Researcher: The site on the growth inhibitor PemK, from an unclassified Devosia, mixes charged side chains with prolines, glycines and exposed backbone. How does a nanobody grip a surface that needs both polar partners and close packing?

The target sequence is MKRGDIVTTAMQGDYGKPRPALIVQSDTFGETDSVMLLLITSTLERASLLRVDMAPSAANGLRKPSQVQIDRLMTTRRERIGPVVGTAGEQVMTEIDRQLLSFLSLEL

The starting nanobody is QVQLQESGGGLVQAGGSLRLSCAVSGITISKFYAYWYRQAPGKQRELVAIIYPRGYTDYADSAKGRFTISRDNTKNTVYLQMDNLKPEDTAVYYCNANDILGEYWGQGTQVTVSS

Modeller: We can take it mutation by mutation, comparing each candidate with the working design, the best so far. All structures and outcomes here are computed, so every verdict on binding is a prediction, not a measurement. Numbering runs sequentially along each chain and follows no antibody scheme.

Researcher: What happens with Y52L and R54S together in the binder's CDR2?

Modeller: The pair is predicted to be harmful. In the starting design, Y52 rests on the target's R80, while R54 lies against target E79 and hydrogen-bonds to the backbone of I81. The candidate has no reliable bound arrangement. Shortening both side chains may remove support at the target's short helix, but neither mutation can be singled out.

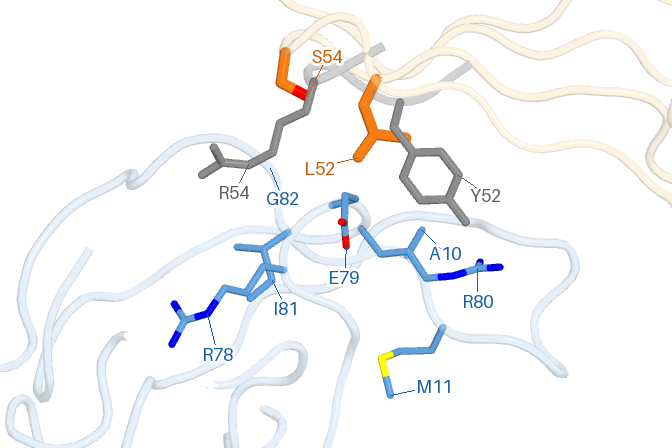
Y52L and R54S near target E79, R80 and I81, with old side chains in gray, new ones in orange and target residues in blue. Dashes in these pictures mark polar contacts in a single prediction; the text follows the consensus of the predictions, so the two can differ.

Researcher: And N98L, in CDR3?

Modeller: That is predicted to be harmful too. N98 sits against the target's P18, and with leucine the complex has no dependable placement. A hydrophobic side chain might seem suited to proline, but this one may be too bulky. We keep the starting design.

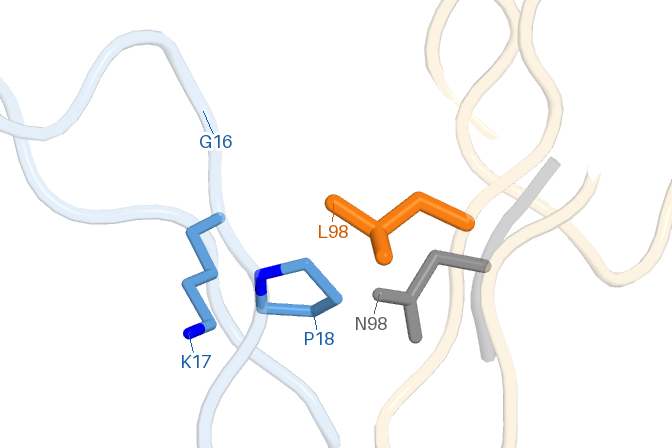
N98L beside target G16, K17 and P18.

Researcher: What about N98A?

Modeller: Alanine is predicted to be helpful. It still touches target P18, and other binder residues gain contacts: Y35 packs against target K17, N96 hydrogen-bonds to that lysine, and I100 reaches target V85. The smaller side chain probably lets its neighbours settle closer. N98A enters the working design.

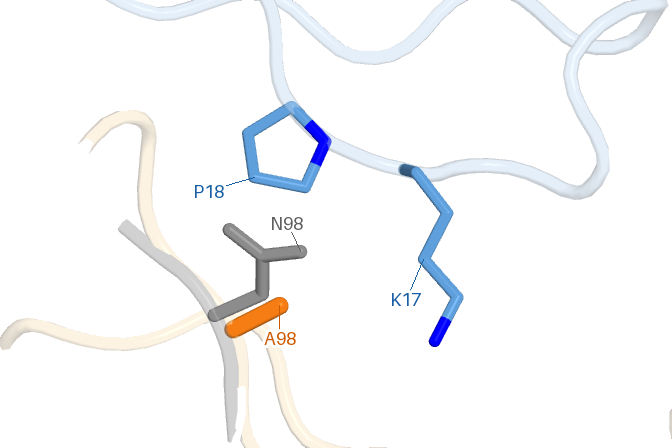
N98A next to target K17 and P18.

Researcher: How do R54K and Y56A fare together in CDR2?

Modeller: They are predicted to be helpful, and both are carried forward. In the working design, R54 touches target E79 and bonds to the backbone of R78 and I81; lysine retains only the R78 bond. Alanine at 56 stays against E79 but gives up tyrosine's packing and hydrogen bond with target R80. Framework L47 gains contact with target Y15. These mostly lost contacts don't explain the improvement, and neither mutation can take the credit alone.

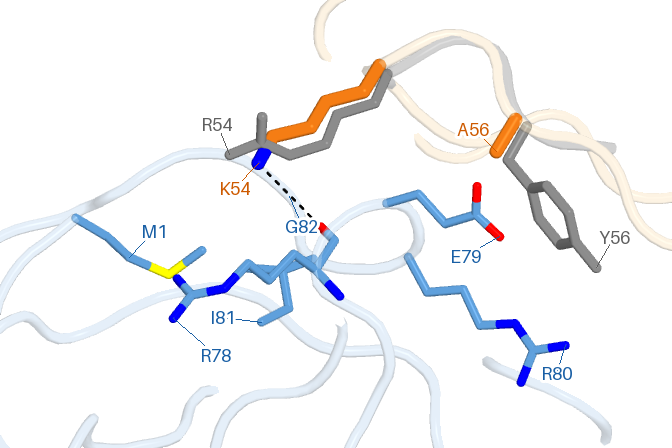
R54K and Y56A beside target R78, E79, R80 and I81.

Researcher: What does A98T do?

Modeller: Threonine is predicted to be harmful, so alanine stays. Contact with target P18 persists, but the binder's I100 loses its packing on target R19 and V85. The branched side chain may nudge CDR3 out of position.

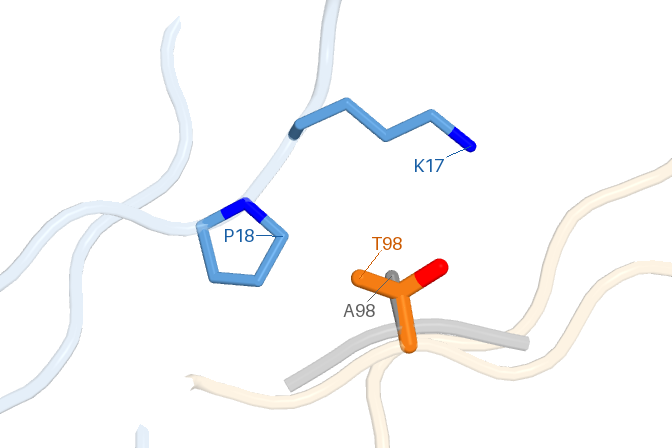
A98T with target K17 and P18.

Researcher: And L101Y, further along CDR3?

Modeller: This mutation is predicted to be very helpful. Leucine packs only against the target's R63. Tyrosine keeps that contact, extends to target G61 and hydrogen-bonds to its backbone. A broad ring with a polar tip plausibly suits a loop offering an arginine to lie against and accessible backbone beside it. The working design now includes Y101.

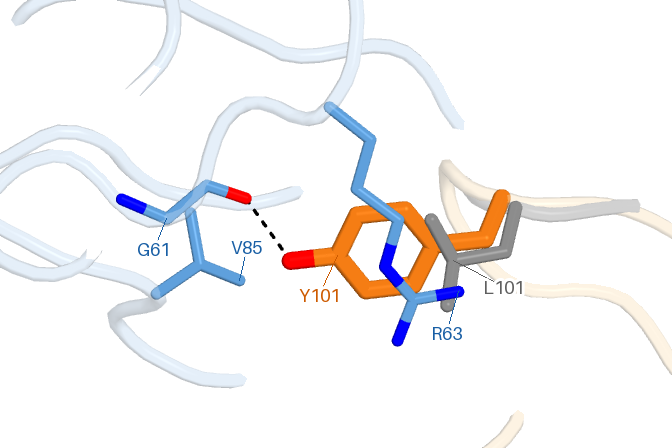
L101Y near target G61, R63 and V85.

Researcher: What about Y35L in CDR1?

Modeller: The change is predicted to be harmful. Y35 hydrogen-bonds to the backbone of target G16 and packs on K17, whereas leucine makes no lasting contact. The binder's Y37 and N96 also lose their hydrogen bonds to K17. Tyrosine's reach and hydroxyl may help hold this target loop where those residues can meet it, so it stays.

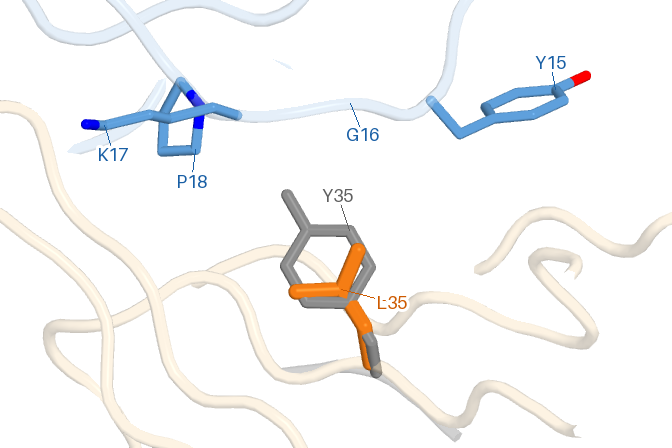
Y35L facing the target loop from Y15 to P18.

Researcher: And Y33F, also in CDR1?

Modeller: It is predicted to be harmless, with no real gain, so we keep Y33. The tyrosine hydrogen-bonds to the backbone of target T8, A10, R80 and G82, and packs on T9, A10, P18 and G82. Phenylalanine loses the bonds but preserves the packing and adds contact with T8. That suggests the ring matters more than the hydroxyl.

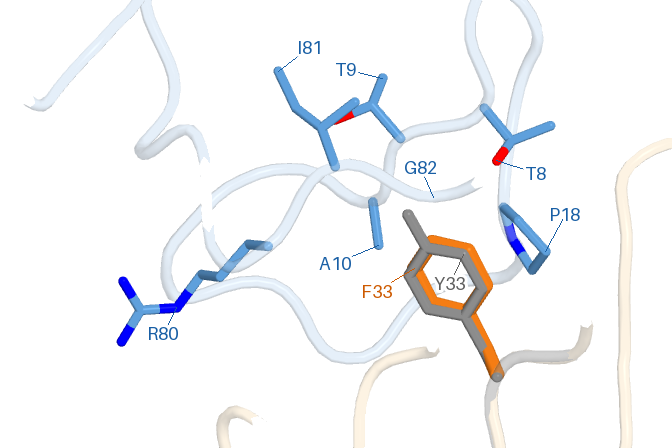
Y33F among target T8, T9, A10, P18, R80 and G82.

Researcher: What if Y33R is combined with Y101W?

Modeller: That candidate is predicted to be very harmful. Arginine bonds to the backbone of target D14, G16 and R80, and the binder's Y52 also bonds to the D14 backbone, but of the old ring's packing only P18 remains. Tryptophan covers target G61, L62 and R63 without the G61 hydrogen bond. New polar contacts may be a poor substitute for the ring at 33, though either mutation could contribute.

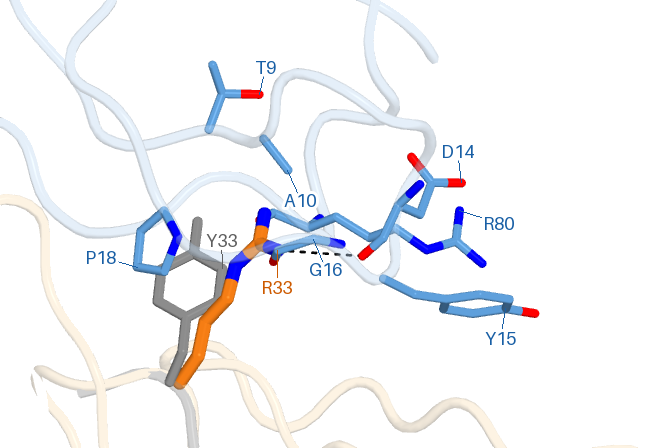
Y33R near target A10, D14, G16, P18 and R80.

Researcher: How does D99A in CDR3 compare?

Modeller: It is predicted to be harmless, but offers no reason to replace D99. Either side chain only grazes target P18. Elsewhere, the binder's Y33 gains contact with T8, I100 loses P18, and Y101 picks up L62 while moving its backbone-directed hydrogen bond from G61 to R63. The acid at 99 seems dispensable, and the G61 bond replaceable.

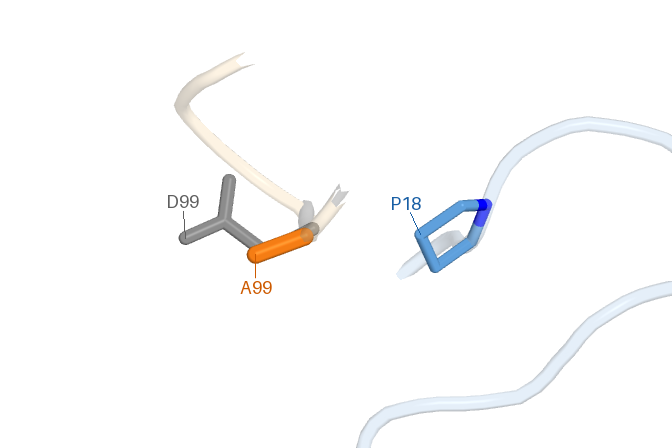
D99A beside target P18.

Researcher: What about I100N with Y101D?

Modeller: Together they are predicted to be harmful. I100 packs across target T8, P18, R19, P20 and V85; asparagine adds a hydrogen bond to T8 but loses P18 and V85. Aspartate at 101 forms a salt bridge with target R63 while abandoning G61. The polar gains apparently fail to repay the lost packing, perhaps because polar groups must shed water to bind. Neither is kept.

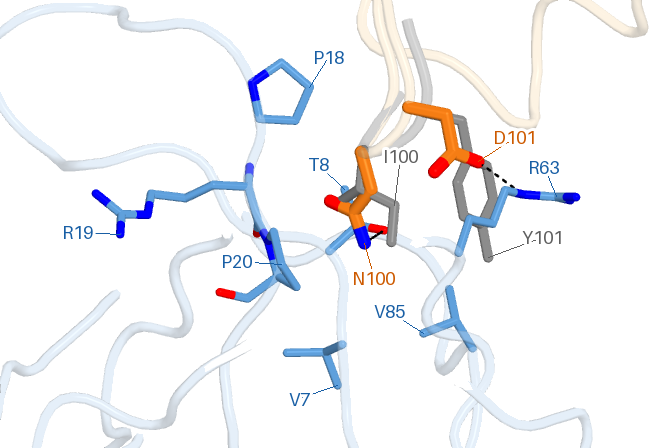
I100N and Y101D near target T8, P18, R19, P20, R63 and V85.

Researcher: And Y35H in CDR1 with E103P in CDR3?

Modeller: This combination is predicted to be severely harmful. Histidine bonds to the backbone of target Y15 instead of G16 and no longer packs on K17. Proline removes E103's salt bridge to K17, the binder's Y37 and N96 lose their bonds to it, and I100 slips off target V85. Stripping the lysine of its partners is a likely cause, though the mutations' shares can't be separated.

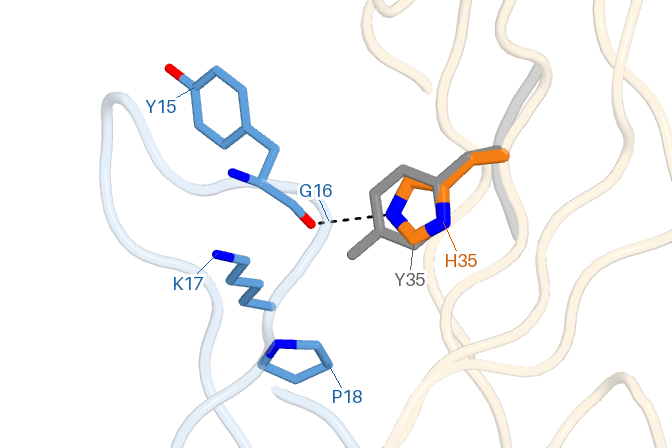
Y35H beside target Y15, G16, K17 and P18.

Researcher: What does D99N do?

Modeller: The amide is predicted to be harmless, leaving the design about level, and D99 stays. Like aspartate, it hardly meets target P18, although the binder's Y37 gains packing on K17. This fits a position whose charge contributes little to the interface.

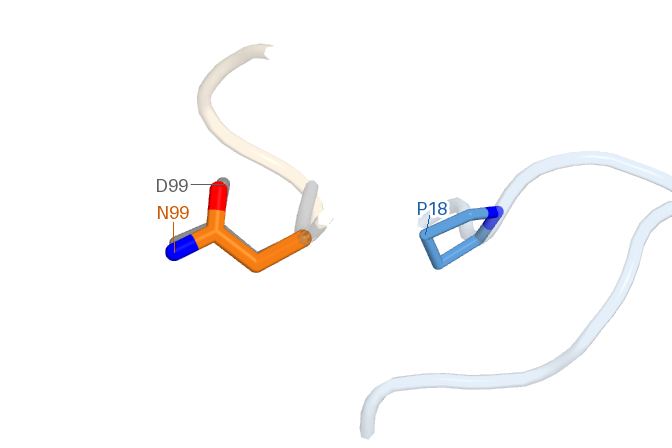
D99N next to target P18.

Researcher: How does A98L fare in the current working design?

Modeller: Here leucine is predicted to be very harmful. It touches target K17 as well as P18, but the binder's Y35, Y37 and N96 all lose their contacts with K17. New contacts from Y101 to target L62 and the R63 backbone don't compensate. Leucine appears to crowd out the lysine's other partners.

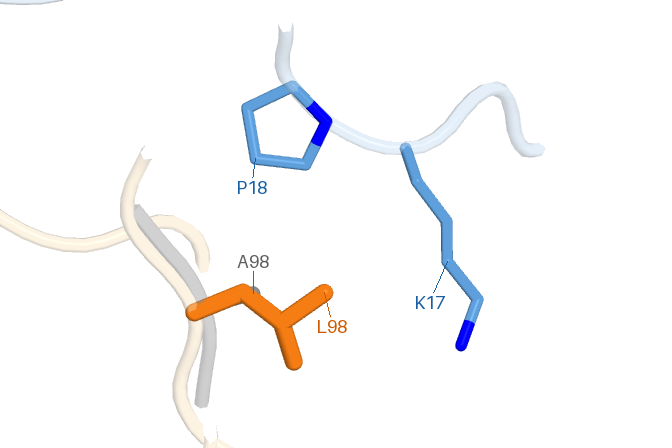
A98L against target K17 and P18.

Researcher: And A98P?

Modeller: Proline is also predicted to be strongly harmful. It retains alanine's contact with target P18, and the binder's Y101 gains contacts along target L62 to K64, but Y35, Y37 and N96 again let go of K17. Proline restricts the backbone and lacks an amide hydrogen, so it may distort CDR3. Alanine remains.

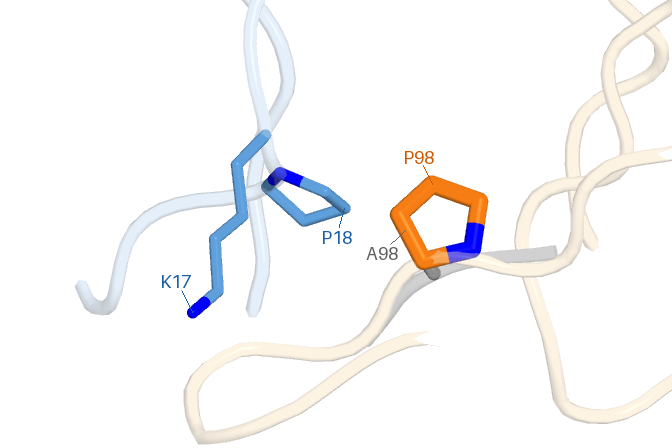
A98P near target K17 and P18.

Researcher: What about Y33I?

Modeller: The mutation is predicted to be very harmful. Isoleucine touches only target P18, losing tyrosine's other packing and its hydrogen bonds. The binder's Y35, Y37 and N96 also disengage from K17. Since phenylalanine is tolerated, hydrophobicity alone seems insufficient: the position probably needs a ring's length and flat shape.

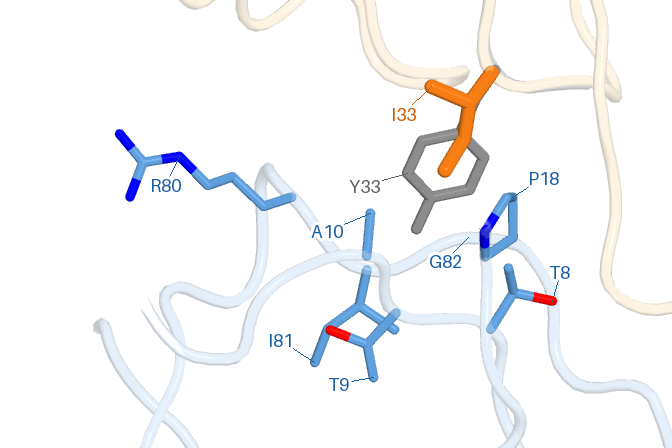
Y33I among target T8, T9, A10, P18 and G82.

Researcher: How do I100T and Y101T do together?

Modeller: They are predicted to be highly harmful. T100 keeps target T8, R19 and P20 but misses P18 and V85, while T101 touches R63 and loses G61. These are the same losses as with asparagine and aspartate, now without a new hydrogen bond or salt bridge, which may explain the steeper drop. Both positions stay as they are.

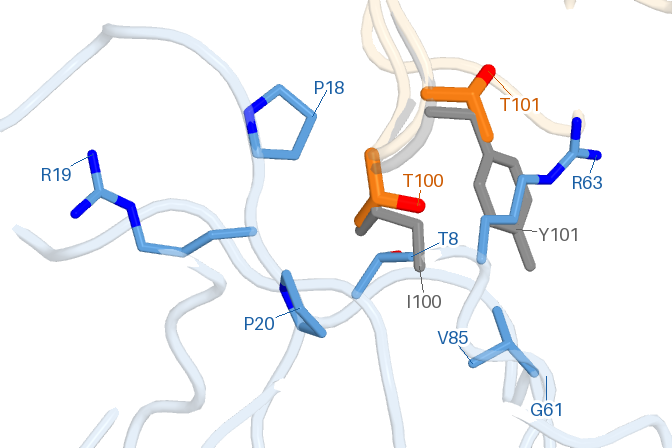
I100T and Y101T near target P18, P20, G61, R63 and V85.

Researcher: And Y52R in CDR2 with N96D in CDR3?

Modeller: The pair is predicted to be harmful and is not adopted. D96 turns the hydrogen bond with target K17 into a salt bridge. R52 still packs on target R80 and gains a bond to the D14 backbone, but it puts a positive charge beside R80's own. That repulsion may outweigh the gains, although neither mutation is seen alone.

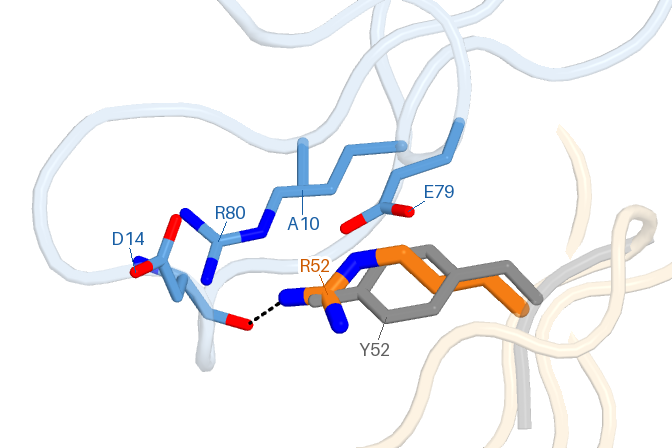
Y52R near target D14, E79 and R80.

Researcher: Which design is best overall?

Modeller: The one carrying R54K, Y56A, N98A and L101Y. It is predicted to bind far better than the start, with a confidently modelled interface.

Its sequence is QVQLQESGGGLVQAGGSLRLSCAVSGITISKFYAYWYRQAPGKQRELVAIIYPKGATDYADSAKGRFTISRDNTKNTVYLQMDNLKPEDTAVYYCNAADIYGEYWGQGTQVTVSS

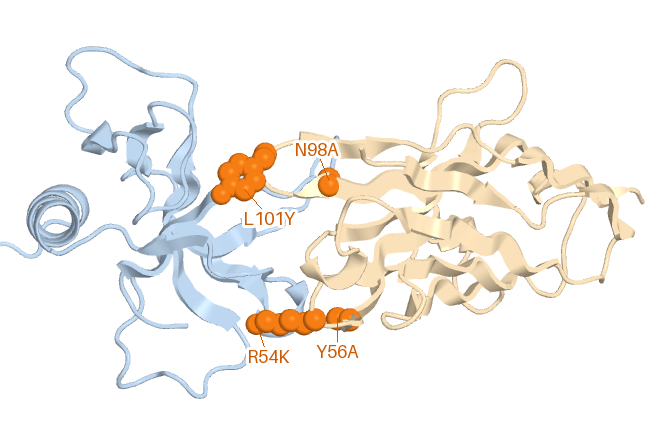
The whole final complex, with the target in pale blue, the binder in pale orange and side chains that differ from the start as orange spheres.

Researcher: What does this target want from a binder?

Modeller: The predictions favor an aromatic ring at binder position 33, lying between target A10, P18 and G82, with the hydroxyl optional. At 98 they favor a small alanine against P18, and at 101 a tyrosine spanning G61 and R63. Hydrophobic I100 appears to suit the patch around P18, P20 and V85, though it changes only alongside 101.

They also favor surrounding the target's K17, with binder Y35 packing against it, Y37 and N96 accepting hydrogen bonds, and E103 supplying the opposite charge. At the target's helix, the preferred design places Y52 and D58 by R80, with K54 and A56 supported only as a pair. Position 99 tolerates alanine or asparagine.

The things to avoid are larger side chains or proline at 98, and losing the ring at 33 or the tyrosine at 35. With less certainty, the predictions also discourage small polar residues at 100 and 101, and a positive charge at 52 beside the target's R80.